Client: My target is a bacterial PIN domain-containing protein: MKYFLDTHALLWYLFDSENLSRTAKEIINNEFCYYSKVSLWEIAIKQARNLLQYKNSIQDIIDACREEEFAELLVSGQSLELIKNLPDIHSDPFDRLLITMAQENNLTIVTKDTKIPLYDVKTVW

My starting design is a 70-residue minibinder: MSRSLRRLVRQLKRRARRASLRSGLTRAERRRVFAESRDEFAREARAEGASPAEIRRIIRAVLRRAGLDD

In silico complex, binder last:
């Protein structure tokens, strides 16, 4: 089974945060995981606004993902088209794109978010 | 390197990244915060059969990458 990390799950794992659930940590330790530059874009925006404690450069985060052997999932045109019809349950544009990427690729999202599971997508925490 | 040792090294790297986040601390202070993780790694890596020399080499490389080396 292959997994897709949301932005918080990615950061919490890379920095050994106590915020990561035991289940999520075990999955990420033992299973094949994807990340997206959509999350890196969100991180950059939040860093510019001083909203994250993680001050590392985006390149440092990319390097950490490579060290952890996470695979990059590319954004497809189909994932972008799917957003247009995604139900208006979650307003965060970053999470909405991660949802359609997971739907297109039949991936389970590792996420603490309570609105993402309301979509036709598998989640775990 | 064995699968088990690789996992221990990745865990050590994550803990080094966390230690480097401690704003307001000197490099020496961040290294001290990391000391428990370093010692736990050394014990576990020895149990997995790594030599003392290899353990020292790995710890040094992890510290250097995290900006915590001397």
């Amino acid at each position: 089974m292959k997994y897709f990390l949301d932005t918080h799950a990615l950061l919490w794992y890379l920095f050994d945060s106590e915020n990561l659930s035991r289940t999520a940590k075990e999955i990420i330790n033992n299973e094949f995981c994807y990340y997206s530059k959509v999350s890196l874009w969100e991180i950059a925006i939040k860093q510019a606004r001083n909203l994250l404690q993680y001050k590392n450069s985006i390149q440092d985060i990319i390097d950490a993902c490579r060290e952890e052997e996470f695979a990059e999932l590319l954004v497809s045109g189909q994932s972008l088209e799917l957003i247009k019809n995604l139900p208006d349950i979650h307003s965060d544009p970053f999470d909405r794109l991660l949802i359609t990427m997971a739907q297109e690729n039949n991936l389970t999202i590792v996420t603490k978010d309570t609105k993402i599971p309301l979509y036709d997508v598998k989640t775990v925490w | 390197m064995s699968r088990s040792l690789r996992r221990l090294v990745r865990q050590l790297k994550r803990r080094a990244r966390r230690a480097s986040l401690r704003s307001g601390l000197t490099r020496a202070e961040r290294r001290r915060v990391f000391a428990e993780s370093r010692d736990e790694f050394a014990r576990e890596a020895r149990a997995e059969g790594a030599s003392p020399a290899e353990i020292r080499r790995i710890i040094r490389a992890v510290l250097r990458r995290a900006g915590l080396d001397d």

How does it sit?

Consultant: The structures and binding changes here are all computed predictions, not measurements. The binder lays its arginine-rich first helix across a largely acidic surface. Its Arg10 pairs with target Glu69, Arg14 with Glu68, Arg17 with Glu67 and Glu68, and both Arg15 and Arg18 with Asp16. Binder Arg7, Arg14 and Arg17 hydrogen-bond to the target's Asn30, Tyr13 and Leu14 backbone, respectively. Binder Leu21 rests against target Phe15 and Tyr54, while Arg65 reaches from the third helix to target Glu67.

Client: What happens with binder Lys13 to Arg and Arg15 to Lys?

Consultant: The pair is expected to help, so this becomes the parent, the best design so far and the base for further substitutions. Arg13 lies against target Glu67, which lysine only grazed. Lys15 keeps the salt bridge to target Asp16 but loses the packing. Neither substitution can be credited alone.

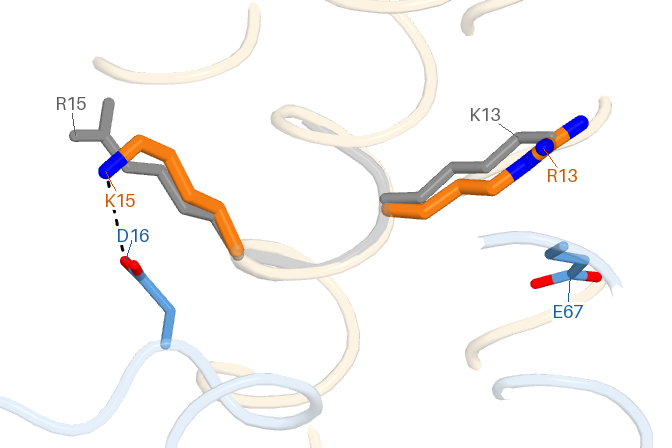
Lys13 to Arg and Arg15 to Lys, with old side chains gray, new ones orange, and target Asp16 and Glu67 blue. Dashes in these pictures mark polar contacts in a single prediction; the text counts only contacts that most of the models share.

Client: And Arg14 to Tyr with Lys15 to Tyr?

Consultant: That scores far below the parent and is dropped. No reliable pose emerges. Neutral rings cannot replace the salt bridges to target Glu68 and Asp16, which may be why.

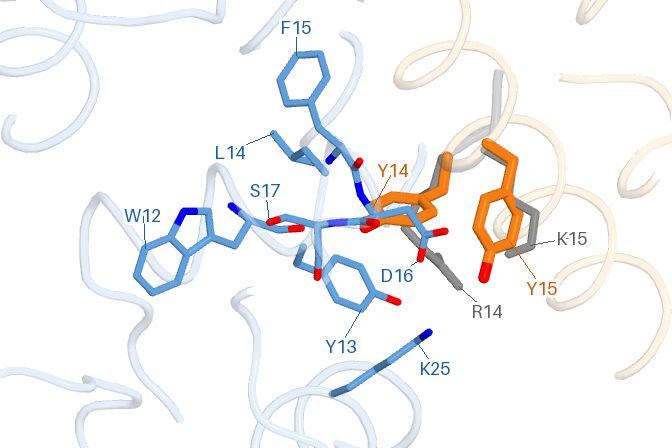
Arg14 to Tyr and Lys15 to Tyr, overlaid on the parent's pose near target Tyr13, Leu14 and Asp16.

Client: What about Arg10 to Val and Leu21 to Arg?

Consultant: This is expected to be a much weaker binder, so the parent stays. Its placement is uncertain, but valine cannot pair with target Glu68 and Glu69 as Arg10 does, and Arg21 puts a charge where leucine meets the target's aromatic rings. Either could be responsible.

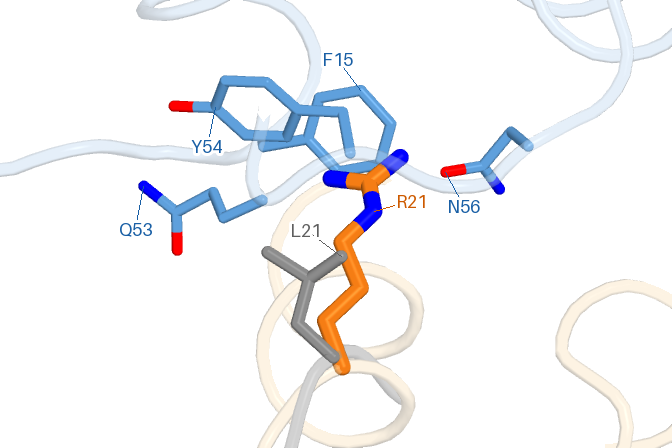
Leu21 to Arg, overlaid on the parent's pose near target Phe15, Gln53 and Tyr54.

Client: And Arg10 to Asn?

Consultant: It is far superior by the score and becomes the parent. Asn10 gives up the salt bridges to target Glu68 and Glu69, still lies against Glu68, and hydrogen-bonds to the Glu67 backbone. Its neighbours adjust: Arg13 gains a salt bridge to target Glu67, Arg14 shifts its packing from target Glu68 to Leu14, and Leu21 reaches target Gln53, while Arg17 lets go of target Ala64 and Glu67. A short amide reaching the backbone may let the helix seat better.

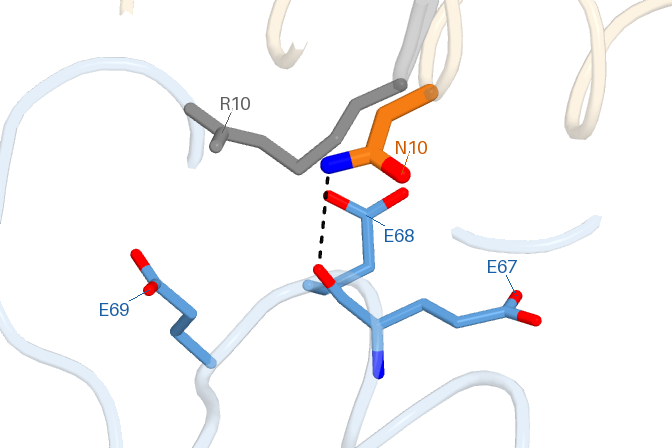
Arg10 to Asn beside target Glu67, Glu68 and Glu69.

Client: How about Arg13 to Tyr, Arg17 to Glu and Arg65 to Gly?

Consultant: Together they are expected to hurt badly and are not kept. There is no dependable pose to inspect. Both arginines pairing with target Glu67 are gone, and Glu17 brings negative charge toward an acidic surface, probably adding repulsion.

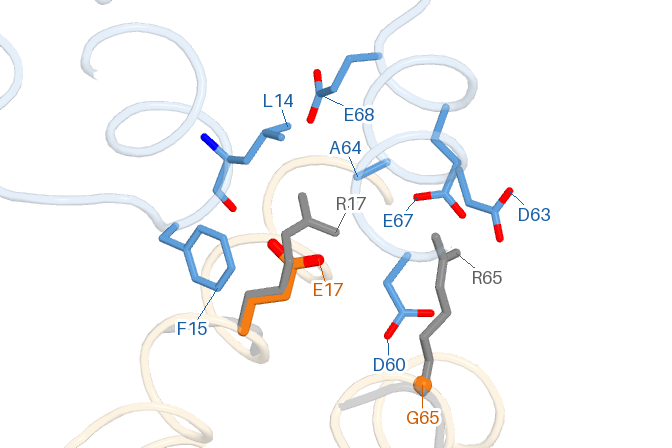
Arg17 to Glu and Arg65 to Gly, overlaid on the parent's pose near target Leu14, Phe15 and Glu67.

Client: What of Arg18 to Ser, Ser20 to Ala and Arg60 to Glu?

Consultant: This step scores above the parent, and all three carry forward. Ser18 only brushes the target, giving up arginine's backbone hydrogen bond to Asp16 and salt bridges to Asp16 and Glu18, though binder Lys15 now packs against Asp16. Positions 20 and 60 make no lasting contact before or after. The contacts don't readily explain the gain; alanine's preference for helices might contribute.

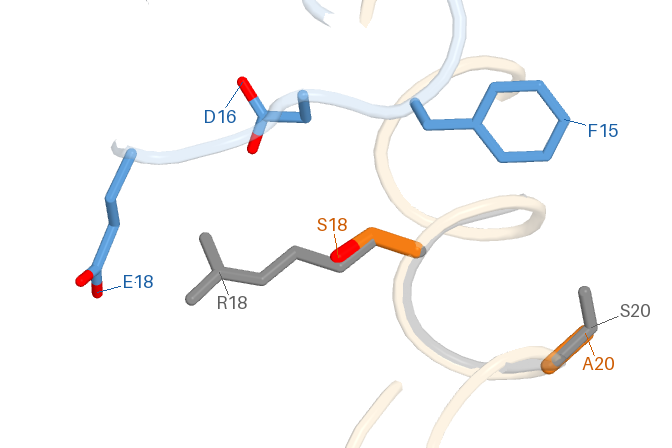
Arg18 to Ser and Ser20 to Ala, with target Phe15, Asp16 and Glu18.

Client: And Asn10 to Tyr?

Consultant: It is far inferior by the score, so asparagine stays. The variant cannot be placed with confidence. A bulky ring plausibly doesn't fit where the small amide meets the target's Glu67 backbone.

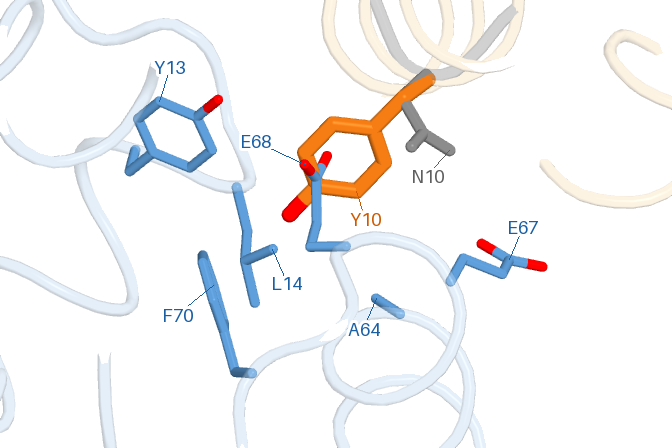
Asn10 to Tyr, overlaid on the parent's pose near target Tyr13, Glu67 and Glu68.

Client: What about Arg6 to His, Asn10 to Arg and Arg65 to Asn?

Consultant: The result is expected to be a much weaker binder and is set aside. His6 and Asn65 lose salt bridges to target Glu69 and Glu67, respectively. Arg10 bonds with target Tyr13 and Glu68 instead of the backbone, and most of the adjustments that came with Asn10 reverse, suggesting that position 10 influences how the helix sits.

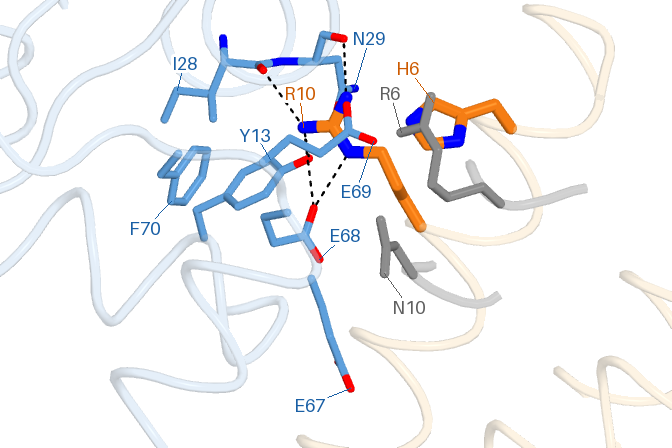
Asn10 to Arg and Arg6 to His beside target Tyr13, Glu67, Glu68 and Glu69.

Client: And Arg7 to Lys?

Consultant: It scores about level with the parent, which stays. Arg7 has no stable target contact by now, and lysine merely grazes target Asn29, so little seems to be at stake.

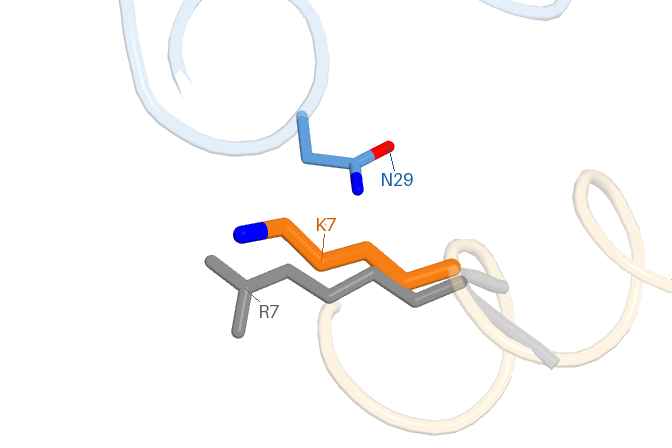
Arg7 to Lys beside target Asn29.

Client: How about Arg65 to Lys?

Consultant: That is expected to make little difference, and arginine is retained. The salt bridge moves from target Glu67 to Asp60 and Asp63, apparently an even trade along this acidic stretch.

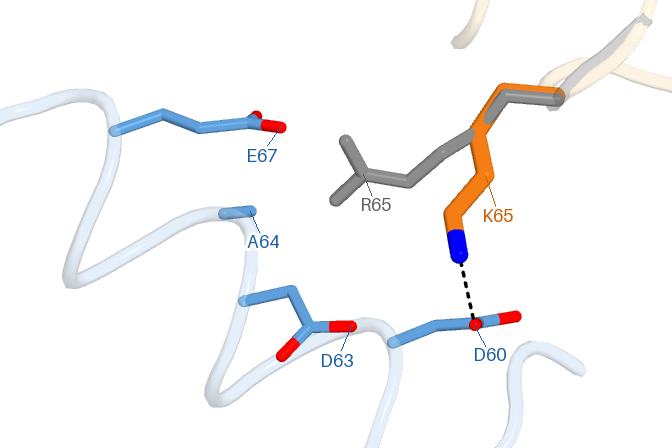
Arg65 to Lys beside target Asp60, Asp63 and Glu67.

Client: What do Arg3 to Ile and Arg14 to Glu do?

Consultant: They are expected to hurt greatly and are dropped. No trustworthy pose results. Arg3 has no regular partner, so suspicion falls on Glu14, which would face target Glu68 with a like charge.

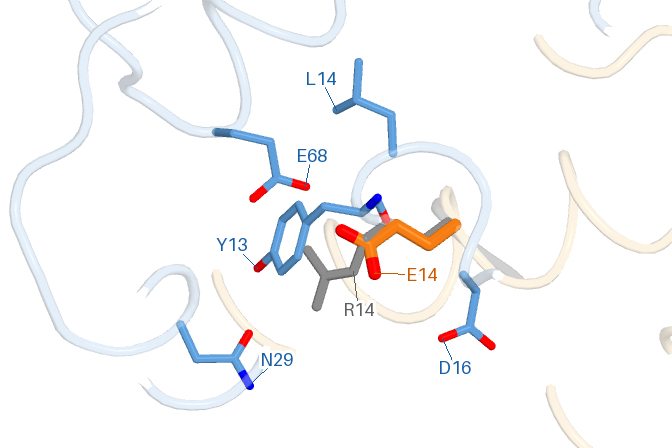
Arg14 to Glu, overlaid on the parent's pose near target Tyr13, Leu14 and Glu68.

Client: And Arg14 to Leu, Arg17 to Ile and Arg65 to Tyr?

Consultant: The combination scores far below the parent and is discarded. Its pose is unresolved, but these side chains cannot form the salt bridges to target Glu68 and Glu67, nor can isoleucine supply Arg17's hydrogen bond to the target's Leu14 backbone.

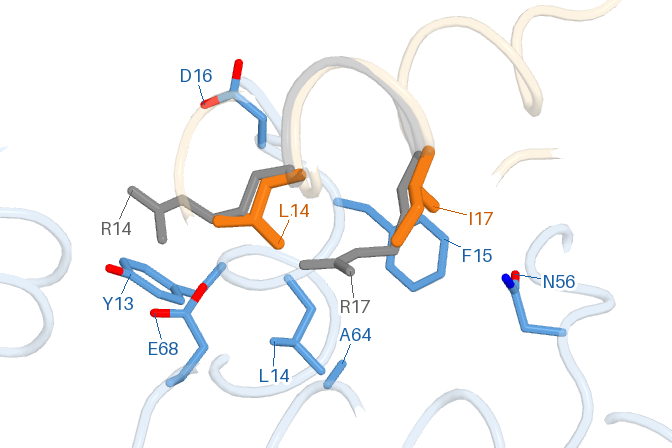
Arg14 to Leu and Arg17 to Ile, overlaid on the parent's pose near target Tyr13, Leu14, Phe15 and Glu68.

Client: What about Arg14 to Ile alone?

Consultant: By the score it is far inferior, so Arg14 stays. This single substitution leaves no convincing pose. Arginine hydrogen-bonds to target Tyr13, lies against Tyr13 and Leu14, and pairs with Glu68; hydrophobic bulk alone seems no replacement.

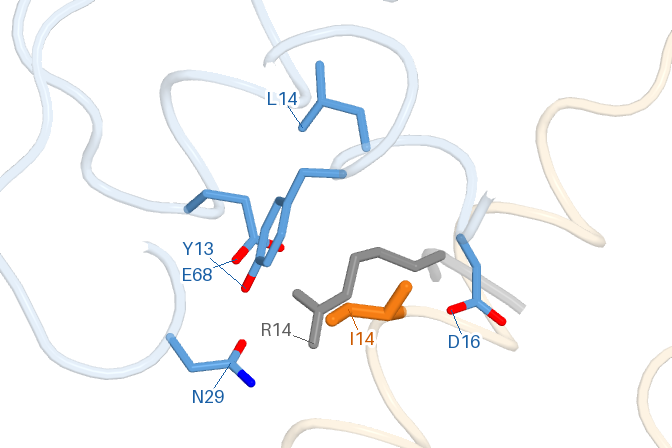
Arg14 to Ile with target Tyr13, Leu14 and Glu68.

Client: And Leu21 to Pro?

Consultant: A much weaker binder is expected, and leucine stays. The binding arrangement becomes uncertain. Proline probably both distorts the helix and gives up leucine's fit against target Phe15, Gln53 and Tyr54.

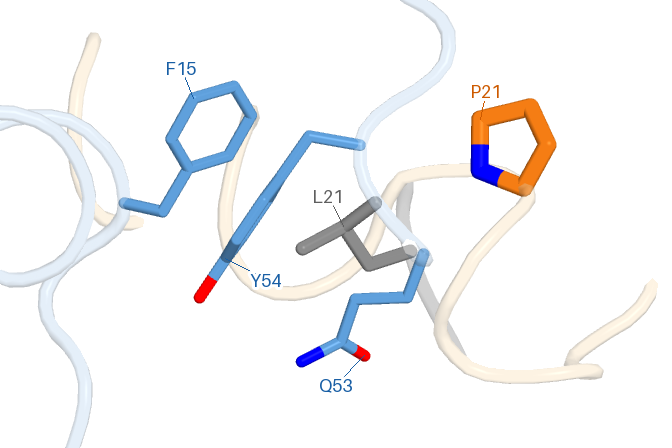
Leu21 to Pro, overlaid on the parent's pose near target Phe15, Gln53 and Tyr54.

Client: How about Asn10 to Arg, Arg17 to Val and Leu21 to Ile?

Consultant: This step scores far below the parent and isn't adopted. It has no clear pose, and it replaces both side chains that hydrogen-bond to the target's backbone, at Glu67 and Leu14. Isoleucine's own effect can't be separated out.

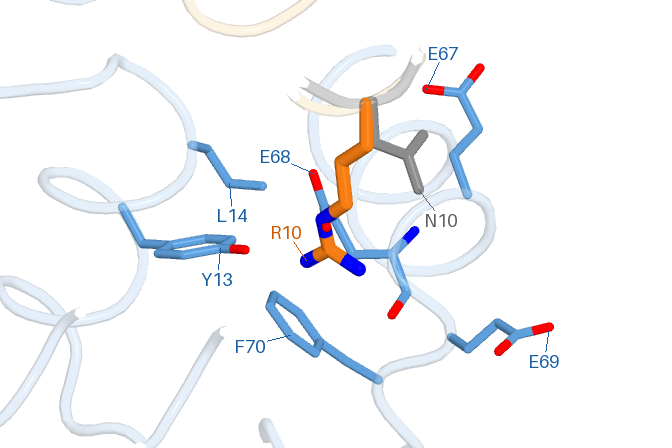
Asn10 to Arg, overlaid on the parent's pose near target Glu67, Glu68 and Glu69.

Client: And Arg13 to Lys, Lys15 to Asn and Arg65 to Asp?

Consultant: These are expected to hurt a great deal, leaving the parent unchanged. Lys13 preserves the contacts with target Glu67, but Asn15 loses the salt bridge to target Asp16, and Asp65 loses the one to Glu67. Reduced positive charge is a likely cause.

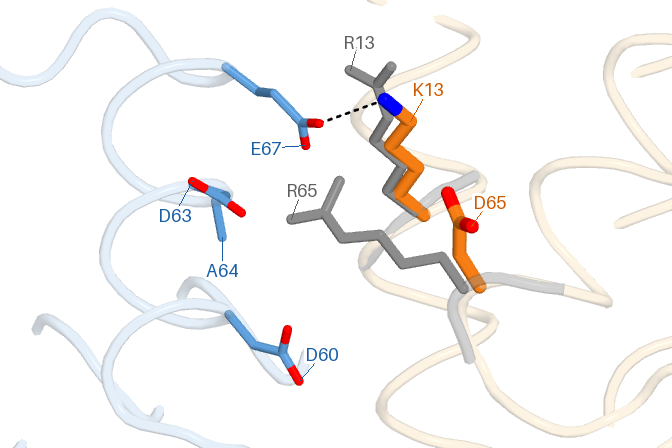
Arg13 to Lys and Arg65 to Asp, with target Asp60, Asp63 and Glu67.

Client: Which design is best overall?

Consultant: The one carrying Arg10 to Asn, Lys13 to Arg, Arg15 to Lys, Arg18 to Ser, Ser20 to Ala and Arg60 to Glu: MSRSLRRLVNQLRRKARSAALRSGLTRAERRRVFAESRDEFAREARAEGASPAEIRRIIEAVLRRAGLDD

It scores far above the start, and its interface is confidently predicted.

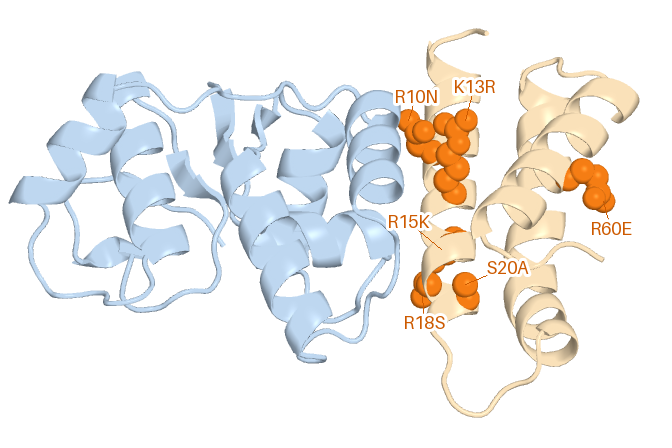
The final complex, with the target pale blue, the binder pale orange and side chains that differ from the start as orange spheres.

Client: So what does this target want from a binder?

Consultant: The predictions favor a helix with well-placed positive charges. On the binder, that means Arg14 for target Tyr13, Leu14 and Glu68, supported by basic residues at 6, 13 and 15 for target Glu69, Glu67 and Asp16, plus arginine or lysine at 65 on the third helix. They also favor small, polar Asn10 and long Arg17 for hydrogen bonds to the target's backbone, and hydrophobic Leu21 against target Phe15 and Tyr54. The evidence for 6, 13, 15 and 17 comes only from combined substitutions.

Not every salt bridge is needed, as binder positions 10 and 18 show. The predictions argue against bulky residues at 10, uncharged or acidic ones at 14, proline at 21 and, less certainly, acids at 17 or 65.